# Designing a nanobody against a molybdopterin synthase subunit

The target is the molybdopterin synthase sulfur carrier subunit from Sphingomonadales.

Target sequence: MAIVDLVYFGHLREALGRDGERIDTPSHVLTIEDLLDWLAERGEPYHRLLADRGRVRAAVDRQHAGPDDSFFGAQEVALFPPPGAA

Starting nanobody, numbered sequentially rather than by an antibody scheme: QVQLQESGGGLVQAGGSLRLSCAASGSISSIFEMDWDRQAPGKQRELVATISSGGRTYYADSVKGRFTISRDNAKNTVYLQMNSLKPEDTAVYYCNAIELLASRDVLDYWGQGTQVTVSS

Co-folded model of the target and the binder:
């Protein structure tokens, strides 16, 4: 059983009303895609913010992580919005 | 603060190659990742390639095996090597950088864009 610190950035932090949370994920939640789906199942505002993978990026222990990457054994998973266009 | 300048775009025949450069001015030591995005007329901007501060790279499926992102830290420059170019690769290519702050704010920096046109 691994405890992971979620850290929310940008408008995700503002919309969720929290800087992060410490989570203990079920054993079947191993990839970033799994994590996003699991969080989105909480309902709003998680669902509208996290269900569309194109609207959120992730980092595992400060390294970019794609949807198929595992966060198993990580201390921190950061979620942040993709950059906007200037 | 970080300023980005792209170069290396142009007109090329299908099957050809181009190398895009993104020179960064200012300190990039706090930058979490740098990306190449592209936007064709009438289409949404799409992520092409990413390189994180630790050197990990990611690529969109449409460019895997053809494009390579790299970084020269001594020159504060990120490159996109584009091989086997196709007309579908025609777009304005943007360099961007993401800084994740301790305050949980996100700062993003964009270049002006460079046009890549691939003729059939």

Every structure and outcome here is predicted, and none rests on a binding measurement.

## 1. E33->D, S52->A, I98->L

In the binder, CDR1's E33 forms a salt bridge with target R57 and both packs against and hydrogen-bonds to target H64. CDR2's S52 grazes target Q63 and H64, while CDR3's I98 rests on target P83. What do three conservative mutations do?

Result: The variant ranks better than the start and becomes the current lead. D33 keeps the glutamate's contacts, A52 grazes only H64, and L98 reaches target F80 as well as P83. Binder R104 also gains a hydrogen bond to the backbone of target D19. Wider nonpolar packing may help, though no mutation is tested alone.

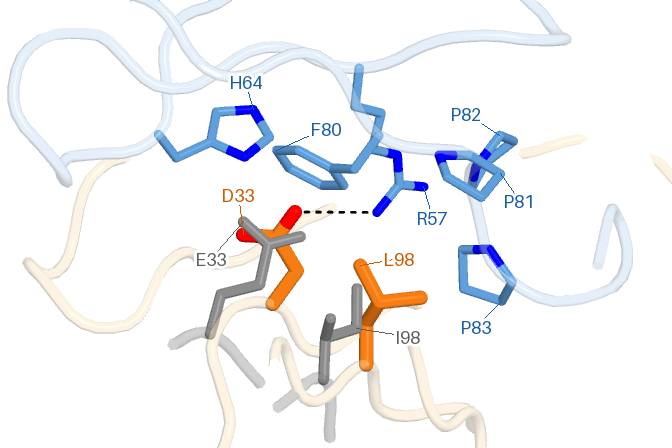
E33->D and I98->L near target R57, H64, F80 and P83, with old side chains gray, new ones orange and target residues blue. Here and below, any dashes link polar atoms that lie close in one sampled model; some don't hold up in repeat predictions, and the text doesn't count them.

## 2. R56->K, V106->A, D108->T

Binder R56 pairs with target D69, and V106 lies against target F9 and P81. Binder D108 touches target P83 and hydrogen-bonds to the backbone of target G84. How do lysine, alanine and threonine compare?

Result: This is a predicted loss, and the current lead stays. K56 preserves the salt bridge, but A106 no longer reaches F9 and T108 drops the bond to G84. Either missing contact could loosen the hold of CDR3.

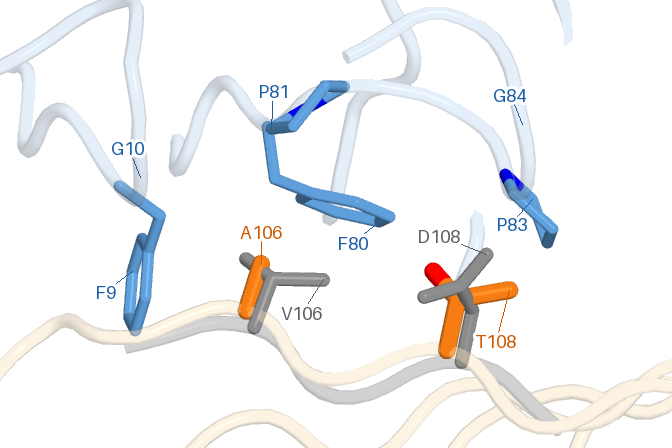
V106->A and D108->T beside target F9, P81, P83 and G84.

## 3. R56->K, D108->E

What if binder R56, the partner of target D69, again becomes lysine, while D108, which meets target P83 and G84, lengthens but keeps its charge?

Result: The modelled interface improves, and both mutations are carried forward. K56 and E108 make the same contacts as their predecessors, so the contacts do not explain the gain. Glutamate may simply reach the G84 backbone more comfortably.

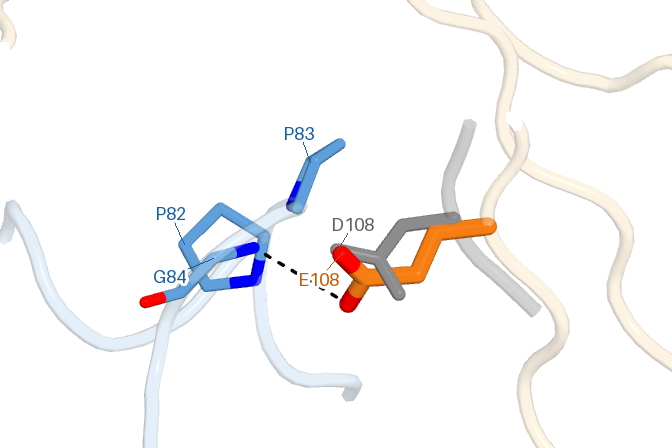
D108->E next to target P82, P83 and G84.

## 4. D35->E, S103->A

Binder D35 supplies a second salt bridge to target R57, and S103 in CDR3 has a backbone hydrogen bond with target R13. What follows from lengthening the acid and removing the serine hydroxyl?

Result: The variant ranks far worse than the current lead and cannot be placed reliably on the target. The pairing with R57 may need aspartate's shorter reach, but S103->A could also be responsible.

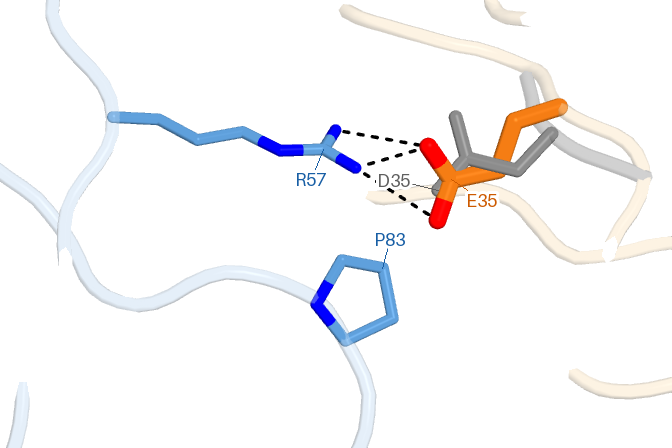
D35->E with target R57 and P83.

## 5. S53->F, L107->P

Neither S53 in the binder's CDR2 nor L107 in its CDR3 touches the target consistently. Does it matter if they become phenylalanine and proline?

Result: A large predicted loss follows, with no dependable binding arrangement. The old contacts offer no explanation. A bulky ring or a backbone-restricting proline might reshape a loop that carries other contact residues.

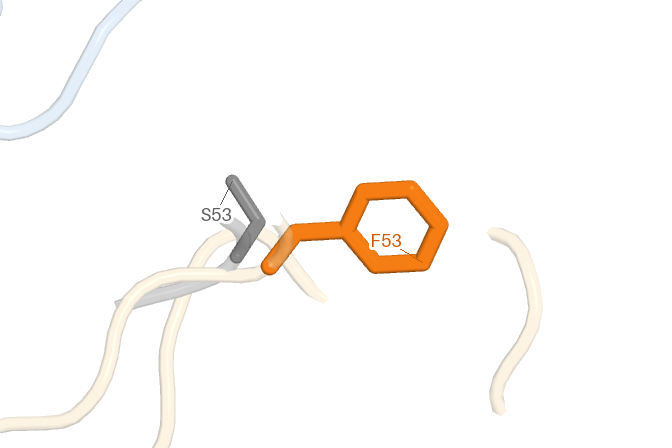
S53->F, with no target residue near enough to draw.

## 6. A52->S, K56->N, E108->D

In the current lead, A52 sits against target H64, K56 pairs with target D69, and E108 contacts target P83 and the G84 backbone. How do two reversions and a neutral amide at 56 fare?

Result: The modelled interface deteriorates sharply. S52 hydrogen-bonds to target Q63, N56 bonds to the H64 backbone, and binder L98 meets target R57. However, the D69 salt bridge is gone and D108 only brushes P83 and G84. The new contacts apparently fail to make up for those surrendered.

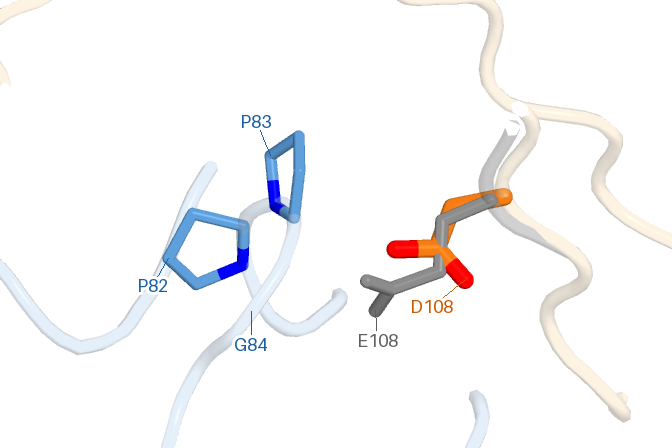
E108->D beside target P82, P83 and G84.

## 7. N96->T, E108->K

Binder N96 and E108 both lie against target P83, and E108 also bonds to the backbone of target G84. What happens with a branched side chain at 96 and the opposite charge at 108?

Result: The design ranks far worse, and its position on the target is uncertain. Lysine cannot accept a backbone hydrogen bond as glutamate can, and threonine may fit poorly beside P83. The two effects cannot be separated.

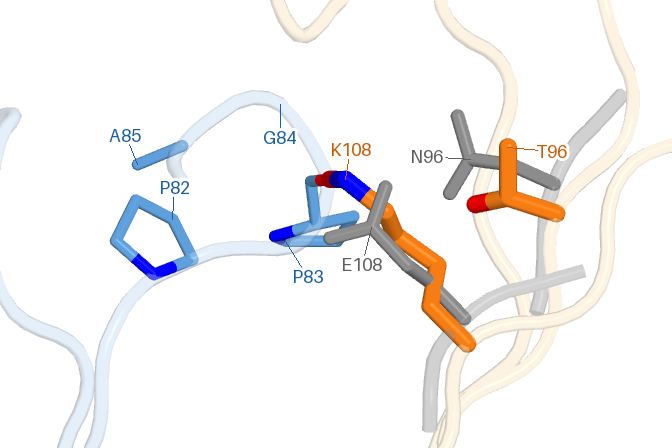
E108->K and N96->T near target P82, P83, G84 and A85.

## 8. A52->Y, L101->W, V106->Q

Binder A52 contacts target H64, L101 skims target F9, and V106 lies on target F9 and P81. How does the interface respond to three larger side chains?

Result: The predicted loss is large, despite added contacts. Y52 stays on H64, while W101 meets target F9, A59 and R62 and hydrogen-bonds to target E76. Q106 keeps valine's partners, adding target G10 and a bond to the P81 backbone. Elsewhere, binder D33 loses H64, binder F32 loses R62, and binder R104 comes near the like charge of target R13. The extra bulk probably displaces CDR1.

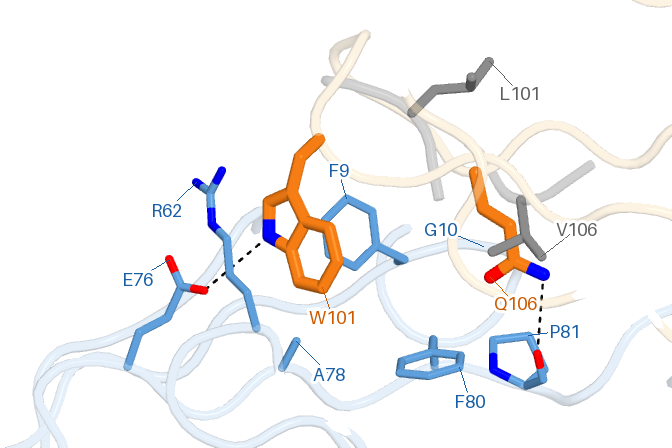
V106->Q and L101->W among target F9, G10, R62, E76 and P81.

## 9. A52->S, Y58->D, L100->F

Binder A52 and Y58 both touch target H64, and Y58 also lies on target G66 and bonds to its backbone. Binder L100 nestles against target F9 and F80. What comes of removing one ring, adding another and restoring S52?

Result: This variant ranks far worse, with no trustworthy placement. Aspartate at 58 would give up ring packing and bring negative charge near target D69. That is a plausible cause, although the other mutations may contribute.

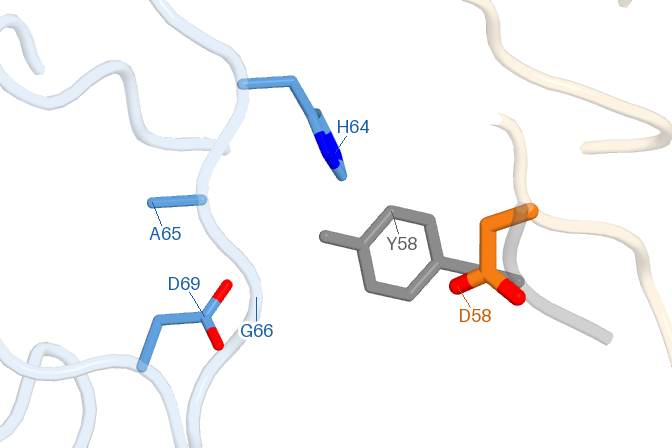
Y58->D facing target H64, A65, G66 and D69.

## 10. F32->L, G54->R

Binder F32 in CDR1 spans target A59, R62, Q63, H64 and F80, whereas G54 has no regular partner. What is the effect of leucine and arginine here?

Result: The modelled interface deteriorates. R54 reaches Q63, but L32 holds only A59, Q63 and F80. A broad aromatic ring seems to cover this patch more fully than leucine does.

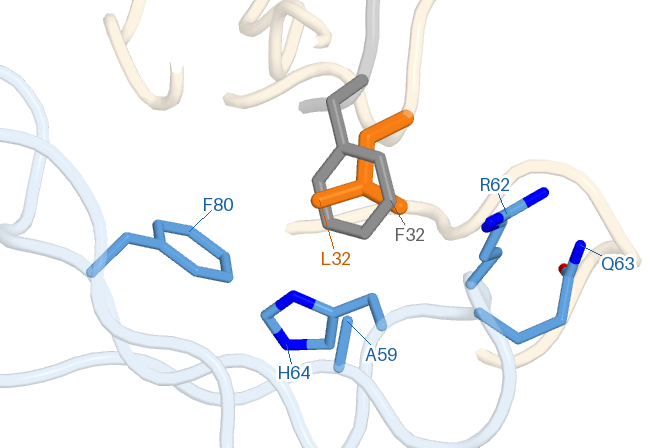
F32->L against target A59, R62, Q63, H64 and F80.

## 11. A102->P, L107->P

Binder A102 and L107 lie in CDR3 without lasting target contacts. What does proline at both positions do?

Result: The pair brings a predicted gain, and this variant becomes the current lead. Neither proline steadily touches the target. Binder R104 gains a hydrogen bond to the backbone of target Y8, while binder D105 loses its salt bridge with target R13. The prolines may stiffen the loop in a suitable shape. Since L107->P is tolerated here, S53->F becomes the likelier cause of the loss in variant 5.

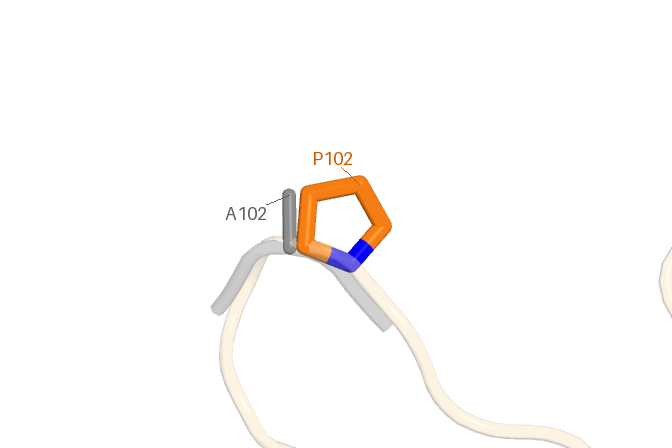
A102->P, with no target residue close enough to show.

## 12. K56->W, N96->F, E108->L

Binder K56 pairs with target D69, N96 touches target P83, and E108 engages both P83 and the backbone of target G84. How do hydrophobic replacements perform?

Result: They rank far worse than the current lead and give no reliable model of the complex. The new side chains can form neither the salt bridge nor the G84 bond, and phenylalanine may crowd position 96.

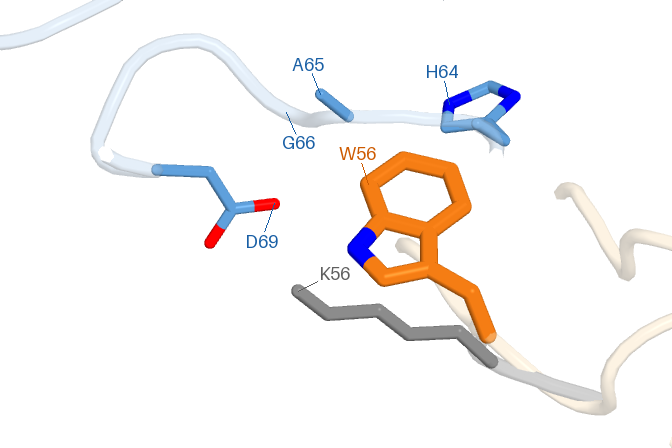
K56->W near target H64, G66 and D69, with the variant overlaid on the earlier design's pose.

## 13. N96->S, E108->V

Binder N96 and E108 share target P83, with E108 also bonded to target G84. What if they shrink to serine and valine?

Result: The ranking is essentially unchanged, so the current lead is kept. Both new residues rest on P83, but the G84 bond disappears, as does binder R104's bond to target Y8. Binder D35 now touches P83 and binder T50 hydrogen-bonds to target R57, perhaps compensating. The G84 bond thus appears dispensable in this setting.

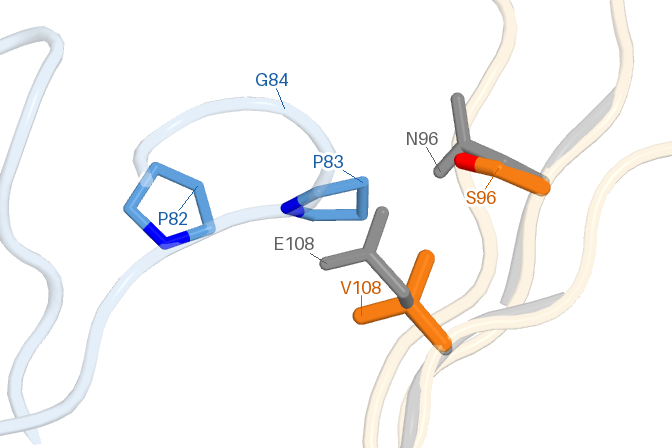
E108->V and N96->S alongside target P82, P83 and G84.

## 14. Y58->R, N96->K

Binder Y58 lies over target H64 and G66, hydrogen-bonding to the G66 backbone and to target D69. Binder N96 adjoins target P83. How do two positive charges fare?

Result: There is a large predicted loss, and the binding geometry is unresolved. Arginine could in principle pair with D69, but it lacks tyrosine's ring. Lysine at 96 may also be too long or too charged for its place beside P83.

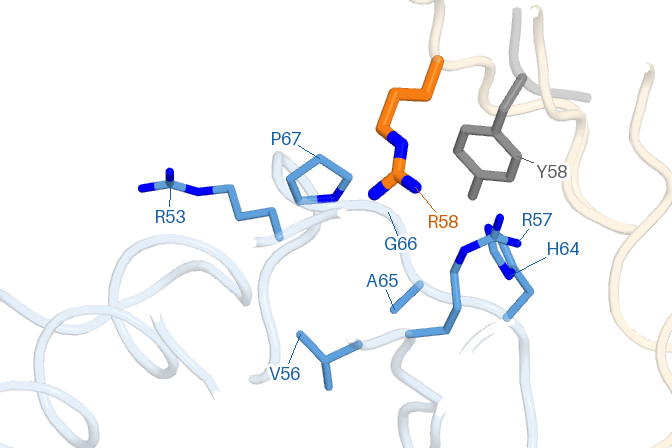
Y58->R with target R53, R57, H64 and G66.

## 15. K56->Q, Y58->W, N96->R

Binder K56 and Y58 both engage target D69, Y58 also covers target H64 and G66, and N96 meets target P83. What if 56 turns neutral, 58 takes a bigger ring and 96 turns positive?

Result: The variant ranks far worse and finds no convincing fit. It removes the charge and the hydroxyl that held D69. It also shares a long basic residue at 96 with variant 14, suggesting a common problem.

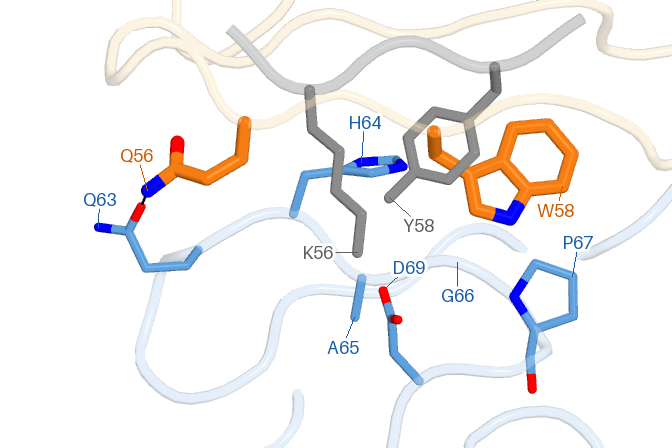
Y58->W and K56->Q around target H64, G66 and D69.

## 16. N96->I, S103->I, E108->S

Binder N96 and E108 flank target P83, E108 bonds to target G84, and S103 lightly touches target R13. What do two isoleucines and a serine change?

Result: The modelled interface deteriorates greatly. I96 and S108 still meet P83 and I103 still grazes R13, but the G84 bond is absent. Binder R104 loses its bond to target Y8 and trades packing on R13 for a backbone hydrogen bond. Binder V106 gains target F80, while binder F32 loses target R62. Variant 13 tolerates losing the same two bonds, so the isoleucines may be distorting CDR3.

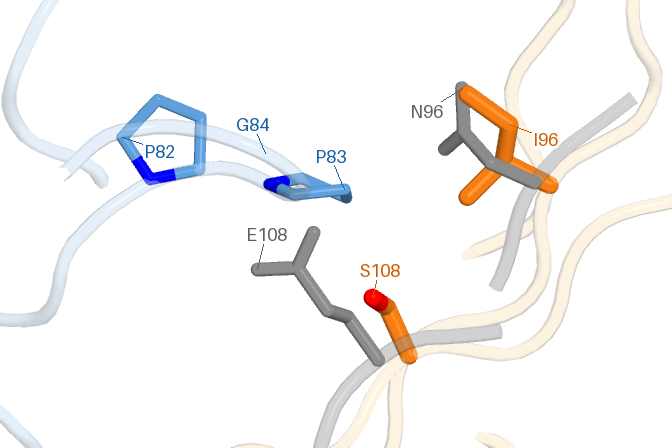
E108->S and N96->I by target P82, P83 and G84.

## 17. D33->Q, G54->K, R104->E

Binder D33 holds target R57 and H64, while G54 has no stable contact. Binder R104 stretches across target V7, F9 and R13 and bonds to the target backbone at Y8, G10 and D19. What happens when all three change charge?

Result: The predicted loss is large, and no bound arrangement is credible. Glutamine cannot form the R57 salt bridge, and glutamate cannot donate arginine's side-chain hydrogen bonds. Two anchors are probably weakened at once.

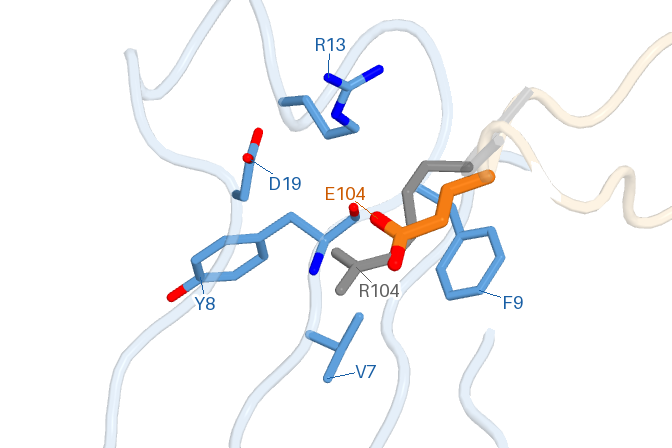
R104->E near target V7, Y8, F9, R13 and D19, with the variant superimposed on the earlier design's pose.

## The final design and what the predictions favor

Variant 11 is the best overall, ranking far better than the start with a confidently predicted interface. It carries E33->D, S52->A, R56->K, I98->L, A102->P, L107->P and D108->E.

Final sequence: QVQLQESGGGLVQAGGSLRLSCAASGSISSIFDMDWDRQAPGKQRELVATIASGGKTYYADSVKGRFTISRDNAKNTVYLQMNSLKPEDTAVYYCNALELLPSRDVPEYWGQGTQVTVSS

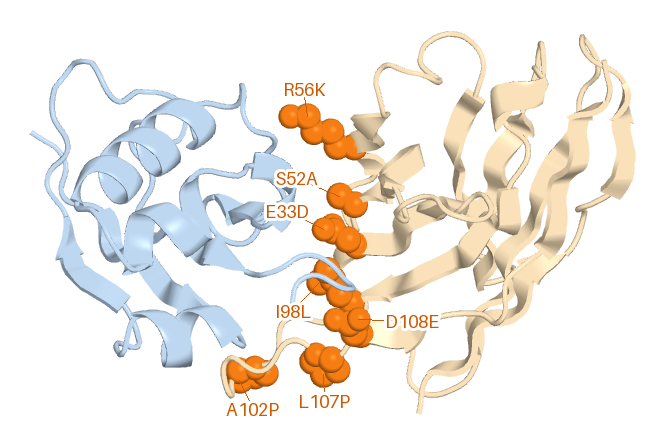
The whole final complex, with the target pale blue, the binder pale orange and side chains that differ from the start as orange spheres.

In CDR1 and CDR2, the predictions favor short acids at 33 and 35 facing target R57, and lysine at 56 facing target D69. They also favor binder F32 and Y58, whose rings cover the target loop around H64, with a small alanine at 52.

In CDR3, they favor nonpolar L98, L100 and V106 against target F9, F80 and P83, and R104 bonded to the target backbone. Prolines at 102 and 107 may support that arrangement. Beside target P83, the binder's framework W110 is joined by N96 and E108, although serine and valine together do about as well at 96 and 108.

The predictions disfavor bulky, branched or basic residues at binder position 96, charge reversal at 104 or 108, and added bulk that wins contacts at the expense of existing ones. Because every variant combines mutations, these preferences for individual positions remain inferences.